Fitting a helical minibinder to an archaeal PadR domain

Oily side chains gain from being buried, while charged ones pay for leaving water unless they find a partner. A site that mixes the two asks a binder to do both jobs at once. The target here, the PadR N-terminal domain-containing transcription regulator from Euryarchaeota, offers such a site: mostly helical, with phenylalanines and leucines among arginines and lysines.

Target sequence: MAGLWKFVSIDGKEIRLLTLFILHSLNEKPRSGYDLLKSMSERTGGGWTPSKGTIYPLLKQLEQEGLIQVSSIGKRSKTIYEITPQGKKLLYNIRKVRKESRKKFCKFRDLFLEMFGEEKTMFNELTFKIERITEEIPVEKEEQAVKVLKKCISNLKNLE

The starting binder has 75 residues and two main helices: SNEFAGLSKEDKRKAAFELLGEAEERIEQAMEEFEELALKNKNSSGDSRDEIIEDHIKAFDEALEEFADILEELQ

The predicted pose of the binder on its target:
């Protein structure tokens, strides 16, 4: 329905988030529009399930813009999409800027806590430092880092 | 001059927490604006996309410096 896209274009935030999700999911592997809807529902625990009238026109738009392309025609003539090199570069650039921006904001938050965070500073400062450190951990060490964090969480829960 | 010199220590701390909230909102808005620009300029040359990235980083740094200056005045 053309009316659905009219409402979604008024809320540009939802379209932007859905676009980033589509690019992220297709960067993992080629998928159909149905697979994308199912994956989104599963990953959000049913909290966000865009309609077919929202996602399929967006997939067509992303294809026309060169960010995704048809990988194959699957069983029952189902269109399978994949991310293009242009789409991968866009996704990488957005992720890089987001990571850098988060790192810089965390440094500002550390300054704020040093200057004005008294009793709450110990927990907030440590939480923010943990966030900064985990953002810098190499991908090959992420499993080790998760293990450390899970042990930390377990120990903190024993203080309840 | 220091606009905050007449505030109590507790009032300065309250203002600093409000400033942190404002900085977080401004920074999230800046990220949303960058993402929108990046998506609109997806067909641009690599140099044009690099300029958009660099312009965003510079604007982001300037905003953080402004908030840090205010934070120092509150101290």
């Amino acid at each position: 329905m053309a009316g659905l896209w009219k409402f979604v274009s008024i809320d540009g935030k939802e379209i932007r988030l859905l676009t980033l999700f589509i690019l992220h999911s297709l960067n993992e592997k080629p998928r159909s529009g149905y697979d994308l809807l199912k994956s989104m529902s599963e990953r959000t625990g049913g909290g966000w399930t865009p309609s077919k009238g929202t996602i399929y026109p967006l997939l067509k738009q992303l294809e026309q813009e060169g960010l995704i392309q048809v990988s194959s025609i699957g069983k029952r003539s189902k269109t399978i999409y994949e991310i293009t090199p242009q789409g991968k570069k866009l996704l990488y650039n957005i992720r890089k800027v987001r990571k850098e921006s988060r790192k810089k904001f965390c440094k500002f938050r550390d300054l704020f806590l040093e200057m004005f965070g008294e009793e709450k500073t110990m927990f907030n400062e440590l939480t923010f430092k943990i966030e900064r450190i985990t953002e810098e951990i190499p991908v090959e060490k992420e499993e080790q880092a998760v293990k450390v964090l899970k042990k930390c969480i377990s120990n903190l829960k024993n203080l309840e | 001059s220091n606009e905050f010199a007449g505030l109590s220590k507790e009032d300065k701390r309250k203002a600093a927490f409000e400033l942190l909230g404002e900085a977080e909102e401004r920074i999230e808005q800046a990220m949303e604006e960058f993402e929108e620009l990046a998506l609109k300029n997806k067909n641009s040359s690599g140099d044009s996309r690099d300029e958009i990235i660099e312009d965003h980083i510079k604007a982001f740094d300037e905003a953080l410096e402004e908030f840090a200056d205010i934070l120092e005045e509150l101290q």

All structures and changes in binding here come from computation, not measurement. Each step edits the working design, the best binder so far.

Step 1. Problem: What do Ala38→Val in helix 1 and Phe60→Met and Leu71→Asn in helix 2 do? Solution: They are predicted to be severely damaging, and no reliable pose emerges. In the working design, Ala38 meets target Ile94, Phe60 meets target Ser101 and Lys104, and Leu71 nestles among target Phe108, Leu111, Phe112, Met115 and Phe116. A polar amide seems ill suited to that oily cluster, though any of the edits could contribute.

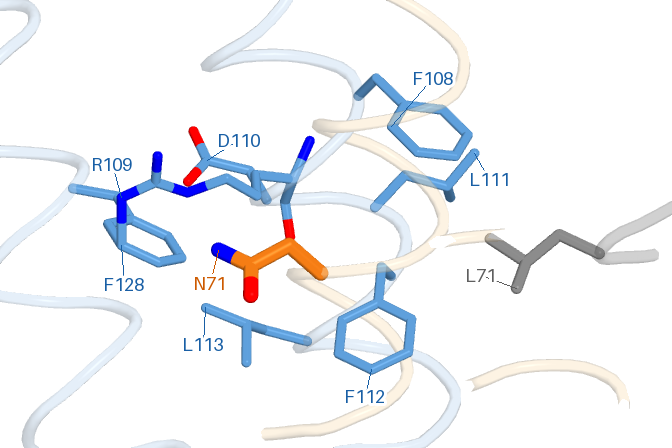
Leu71→Asn overlaid on the earlier pose near target Phe108, Leu111 and Phe112, with the old side chain gray, the new one orange and target residues blue. Dashes in these pictures mark polar contacts in a single prediction; only those that persist from model to model count as bonds in the text.

Step 2. Problem: How does Ile27→Tyr in helix 1 fare? Solution: It is predicted to be advantageous and joins the working design. Isoleucine reaches only target Phe105, whereas tyrosine also lies against Ser101 and Arg102. A broad ring with a polar tip plausibly suits this border between aromatic and charged surface, outweighing some packing lost elsewhere.

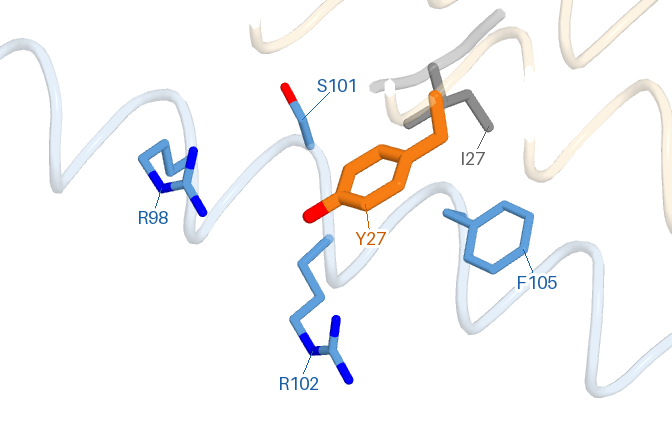
Ile27→Tyr with target Arg98, Ser101, Arg102 and Phe105.

Step 3. Problem: What about Tyr27→Met and Leu39→Gln in helix 1, with Ala68→Tyr in helix 2? Solution: The prediction is heavy damage, with no dependable placement. The edits remove the ring just gained, make the contact with target Arg16 and Thr19 more polar, and add bulk where alanine grazes target Phe108 and Leu111. Their effects cannot be separated.

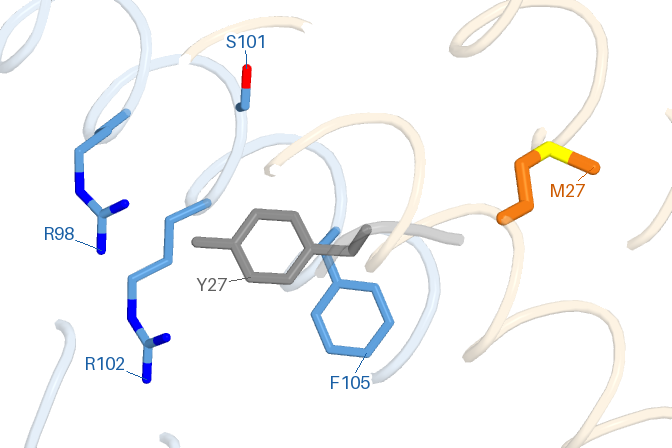
Tyr27→Met overlaid on the earlier pose beside target Ser101, Arg102 and Phe105.

Step 4. Problem: What follows from Leu20→Asn, Glu24→Asp and Leu71→Tyr? Solution: This set is predicted to be highly damaging, leaving the pose uncertain. Binder Leu20, in helix 1, rests on target Phe108, Arg109 and Phe112, and Glu24 rests on target Phe105. Shortening the acid and adding polar groups at 20 and 71 may all disturb the packing against these rings.

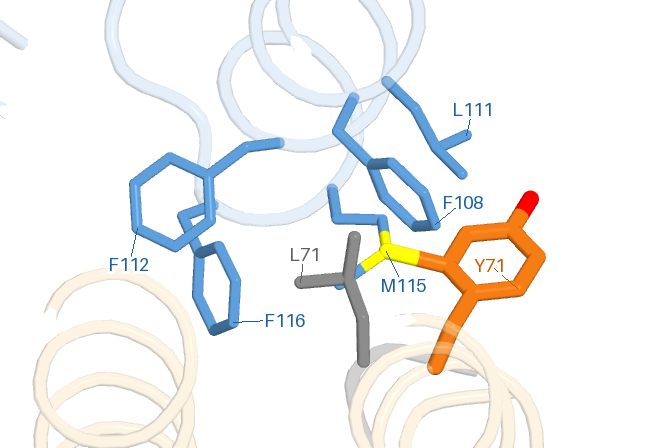
Leu71→Tyr among target Phe108, Leu111, Phe112, Met115 and Phe116.

Step 5. Problem: How do Leu20→Lys, Glu22→Trp and Glu72→Leu affect the binder? Solution: Severe damage is predicted, and the binder finds no settled position. Glu22 has no steady partner, while Glu72 leans on target Met115. Lysine at 20 is a reasonable suspect, since it would bring positive charge to the target's phenylalanines and Arg109.

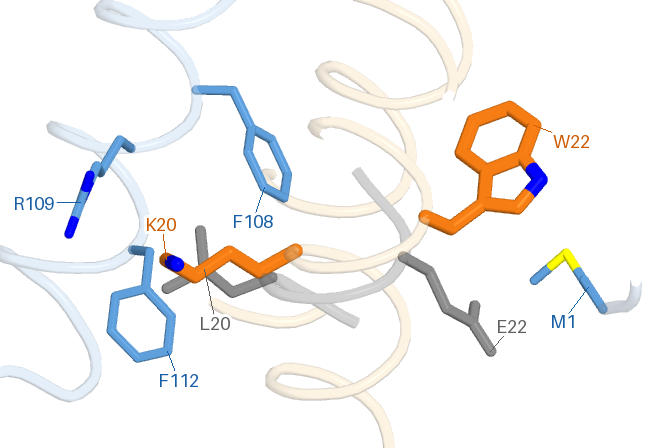
Leu20→Lys and Glu22→Trp overlaid on the earlier pose, with target Met1, Phe108, Arg109 and Phe112.

Step 6. Problem: What happens with Phe34→Gln, Phe60→Ile and Leu71→Ala? Solution: Together they are predicted to be very damaging and yield no trustworthy complex. Phe34, in helix 1, covers target Ile94 and Val97, and Phe60 touches target Ser101. Losing both rings while trimming position 71 probably strips away too much nonpolar surface.

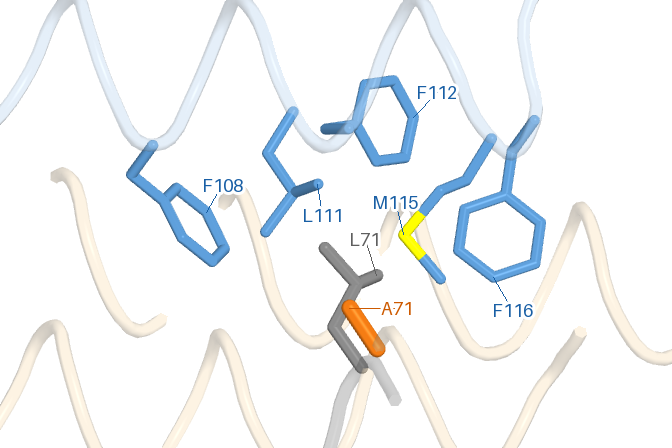
Leu71→Ala with target Phe108, Leu111, Phe112, Met115 and Phe116.

Step 7. Problem: Where do Ala23→Gln, Leu64→Gly and Glu72→Leu lead? Solution: They are predicted to do major damage, and the docking is unresolved. Ala23 sits against target Phe108, where glutamine may be cramped. Glycine removes the side chain that meets target Lys104 and may loosen helix 2, while the edit at 72 again alters the contact with target Met115.

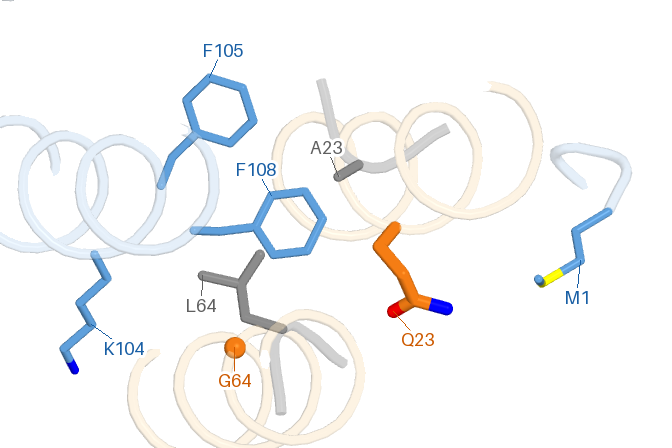
Leu64→Gly and Ala23→Gln overlaid on the earlier pose near target Lys104, Phe105 and Phe108.

Step 8. Problem: What comes of Leu20→Phe, Lys40→Glu and Ile57→Asn? Solution: The combination is predicted to be advantageous, and all three edits carry forward. Phe20 keeps leucine's partners on the target and adds Phe105. Position 40 has no steady contact before or after. Asn57 gives up target Val97 and only brushes Lys104, while binder His56 gains packing on Val97 and a hydrogen bond to target Ser101. Fuller aromatic packing is an appealing explanation, but the credit belongs to the group.

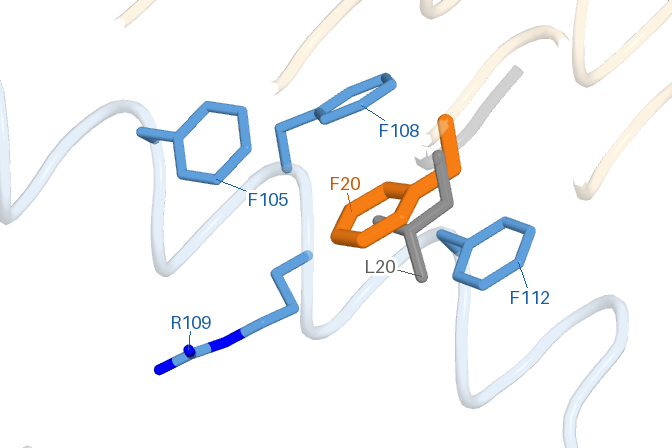
Leu20→Phe with target Phe105, Phe108, Arg109 and Phe112.

Step 9. Problem: How does helix 1 respond to Ala16→Gly, Glu35→Asp and Glu36→Gln? Solution: The predicted effect is strongly damaging, with no credible pose. Glu35 forms salt bridges to target Arg16 and Arg98, which a shorter acid may struggle to span. Glycine also removes the methyl group resting on target Phe116, and glutamine removes a negative charge near target Arg16.

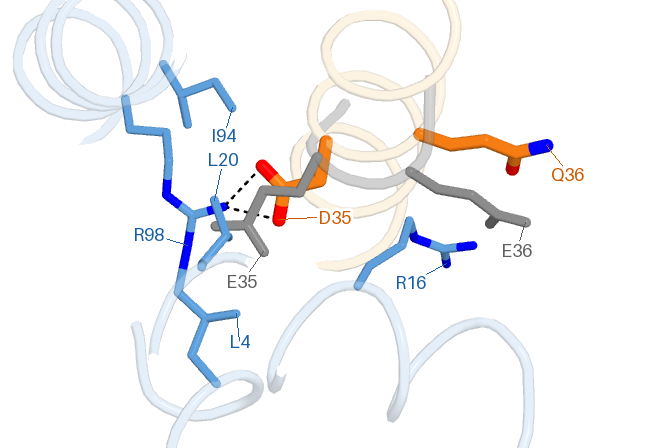
Glu35→Asp and Glu36→Gln with target Arg16, Leu20, Ile94 and Arg98.

Step 10. Problem: What does Glu24→Lys do alone? Solution: It is predicted to be damaging. Lysine still lies on target Phe105, but binder Leu64 loses that ring and binder Asn43 loses its hydrogen bond to target Gln86. The reversed charge may sit poorly along this arginine- and lysine-rich target helix.

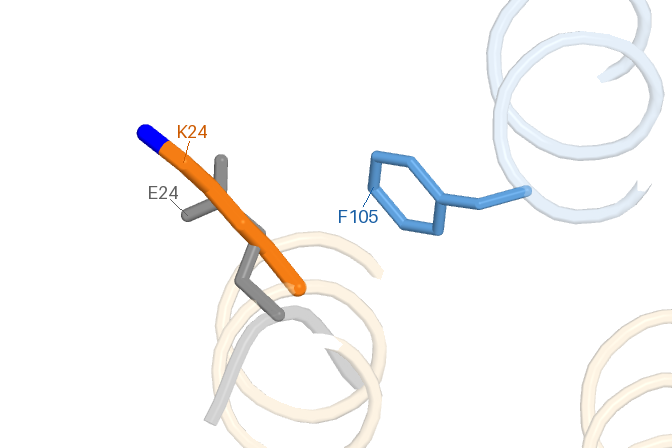
Glu24→Lys beside target Phe105.

Step 11. Problem: How do Arg13→Lys, Leu64→Pro and Leu71→Phe fare? Solution: Large damage is predicted, and the binding arrangement is unclear. Arg13 only skims target Phe116 and Glu118, and position 71 stays nonpolar. Proline is a likely culprit, as it tends to break helices and replaces a leucine now contacting target Lys104, Phe105 and Phe108.

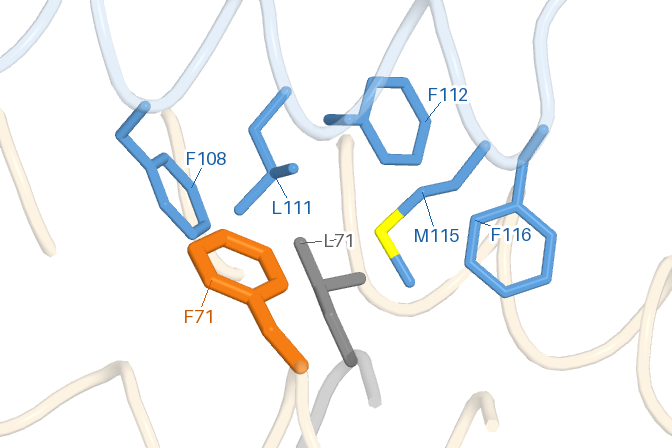
Leu71→Phe overlaid on the earlier pose among target Phe108, Phe112, Met115 and Phe116.

Step 12. Problem: What is the effect of Phe17→Met, Ile53→Val and Gln75→Leu? Solution: These are predicted to be severely damaging, without a convincing pose. The original residues meet target Phe112, Val97 and Met115, respectively. Losing a ring in helix 1 and a carbon in helix 2 could thin the packing, but the contacts single out no cause.

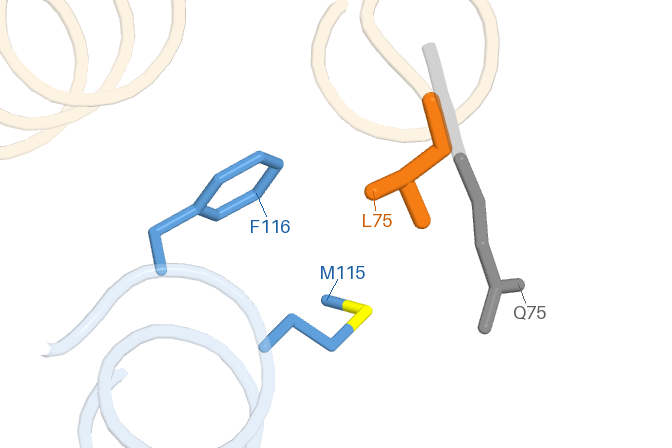
Gln75→Leu near target Met115 and Phe116.

Step 13. Problem: What about Glu62→Arg in helix 2? Solution: It is predicted to be highly damaging. Neither side chain touches the target steadily, and little shifts elsewhere beyond binder Leu74 meeting target Phe116. The contacts do not explain this result.

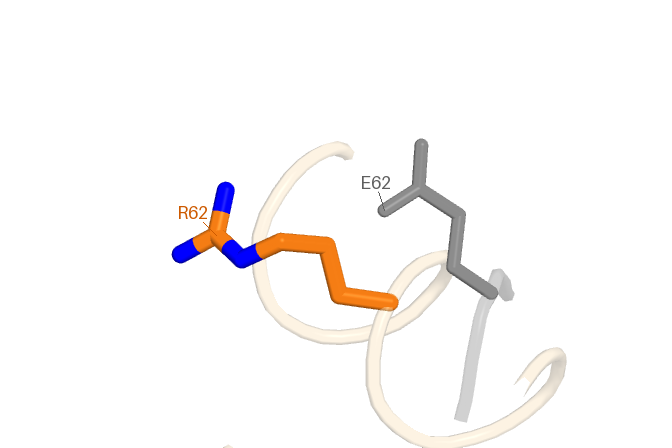
Glu62→Arg with the old binder overlaid on the new pose and no target residue near enough to draw.

Step 14. Problem: What do Arg13→Tyr, Glu32→Asp and Glu36→Gln bring to helix 1? Solution: Predictions show heavy damage and no reliable complex. Glu32 pairs with target Lys13 and lies against target Arg16, so shortening it while neutralizing Glu36 may weaken the charge match. Tyrosine also removes a positive charge near target Glu118.

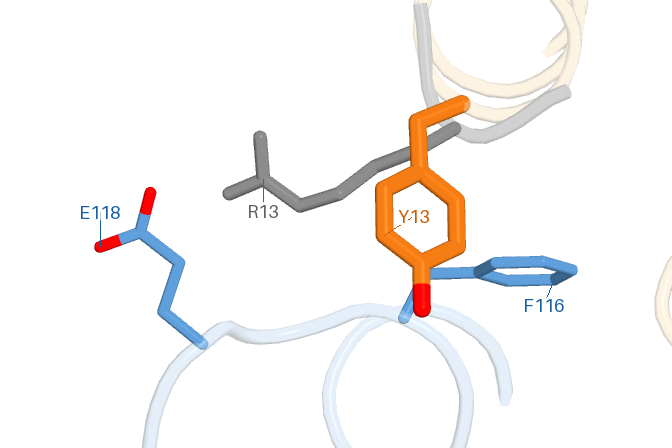
Arg13→Tyr with target Phe116 and Glu118.

Step 15. Problem: How does Arg13→Trp fare by itself? Solution: This edit is predicted to be severely damaging, leaving the pose in doubt. Arginine's light touch on target Phe116 and Glu118 hardly accounts for so large an effect. Its reach and hydrogen-bonding tip may matter, as the lysine and tyrosine variants also lose out, though alongside other edits.

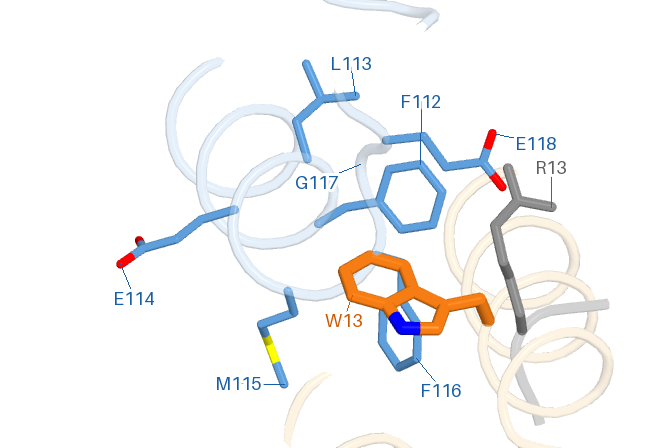
Arg13→Trp overlaid on the earlier pose near target Phe116, Gly117 and Glu118.

Step 16. Problem: What results from Ala38→Met, Leu71→Phe and the loop edit Lys42→Ala? Solution: The trio is predicted to be advantageous and becomes part of the working design. Met38 extends the contact from target Ile94 to Leu90, and Phe71 keeps leucine's partners, target Phe108, Phe112, Met115 and Phe116. Ala42 gives up a salt bridge to target Glu65 but still touches Leu67 and keeps its backbone hydrogen bond to Gln86. Better nonpolar filling may explain the shared gain, and Phe71 alone seems unlikely to account for step 11.

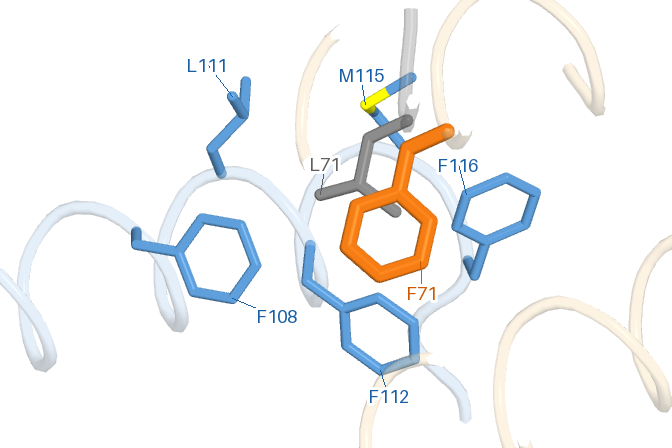
Leu71→Phe with target Phe108, Leu111, Phe112, Met115 and Phe116.

Step 17. Problem: What happens with Ala23→Pro, Glu36→Arg and Leu74→Tyr? Solution: They are predicted to be strongly damaging. Pro23 adds target Phe105 and Phe112 to its contact with Phe108, but may distort helix 1. Arg36 puts like charge near target Arg16, which loses its salt bridge to binder Glu32. Tyr74 trades target Phe116 for Met115, and binder Phe71 loses Phe116 too.

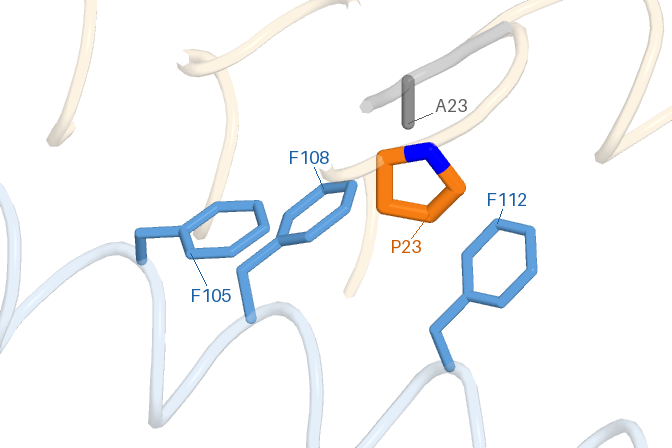
Ala23→Pro with target Phe105, Phe108 and Phe112.

Step 18. Problem: How do Ala42→Trp, Phe60→Met and Phe71→Asn fare? Solution: Damage is predicted for this set. Trp42 spreads over target Glu65, Gly66, Leu67, Gln86 and Leu90, but the backbone hydrogen bond disappears. Met60 only grazes target Ser101 and Lys104, and Asn71 retains just target Met115. The wider loop contact apparently cannot repay the lost packing.

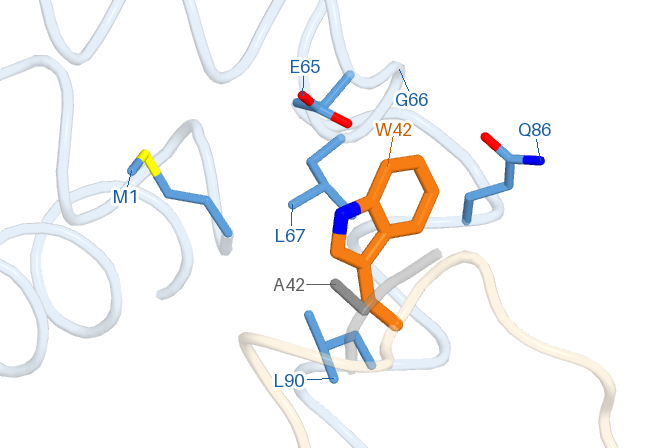
Ala42→Trp with target Glu65, Gly66, Leu67, Gln86 and Leu90.

The best design comes from step 16 and carries Leu20→Phe, Ile27→Tyr, Ala38→Met, Lys40→Glu, Lys42→Ala, Ile57→Asn and Leu71→Phe. It is predicted to be far better than the start, with a confidently modelled interface.

Final sequence: SNEFAGLSKEDKRKAAFELFGEAEERYEQAMEEFEELMLENANSSGDSRDEIIEDHNKAFDEALEEFADIFEELQ

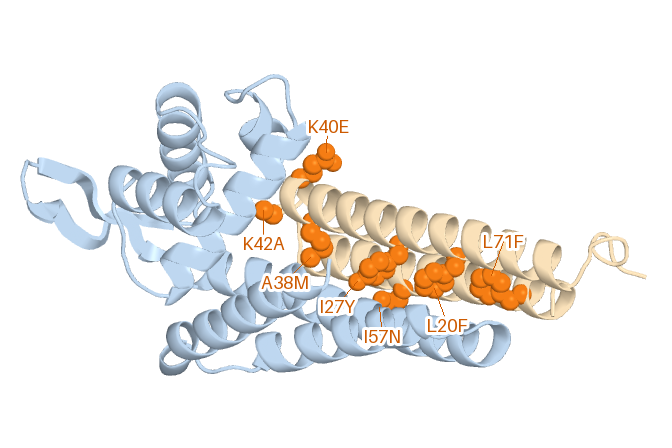
The final complex, with the target pale blue, the binder pale orange and side chains that differ from the start as orange spheres.

For this target, the predictions favor large nonpolar side chains against the stripe of Phe105, Phe108, Phe112 and Phe116, supplied by binder Phe17, Phe20, Leu64 and Phe71, with small alanines at 16 and 23. Binder Tyr27, the only gain traced to a single edit, and Phe60 cover the more polar surface around target Ser101. Binder Phe34, Met38 and Leu39 cover the patch around target Ile94.

At the edges, the predictions favor glutamates at binder positions 32 and 35 facing the target's arginines, and Arg13, which in the final model pairs with target Glu118 and hydrogen-bonds to the backbone of target Phe116. They disfavor tryptophan at 13 and positive charge at 24 or 62. On weaker evidence from grouped edits, they also argue against polar or small residues at 20 and 71, shortened acids, and proline or glycine within the helices.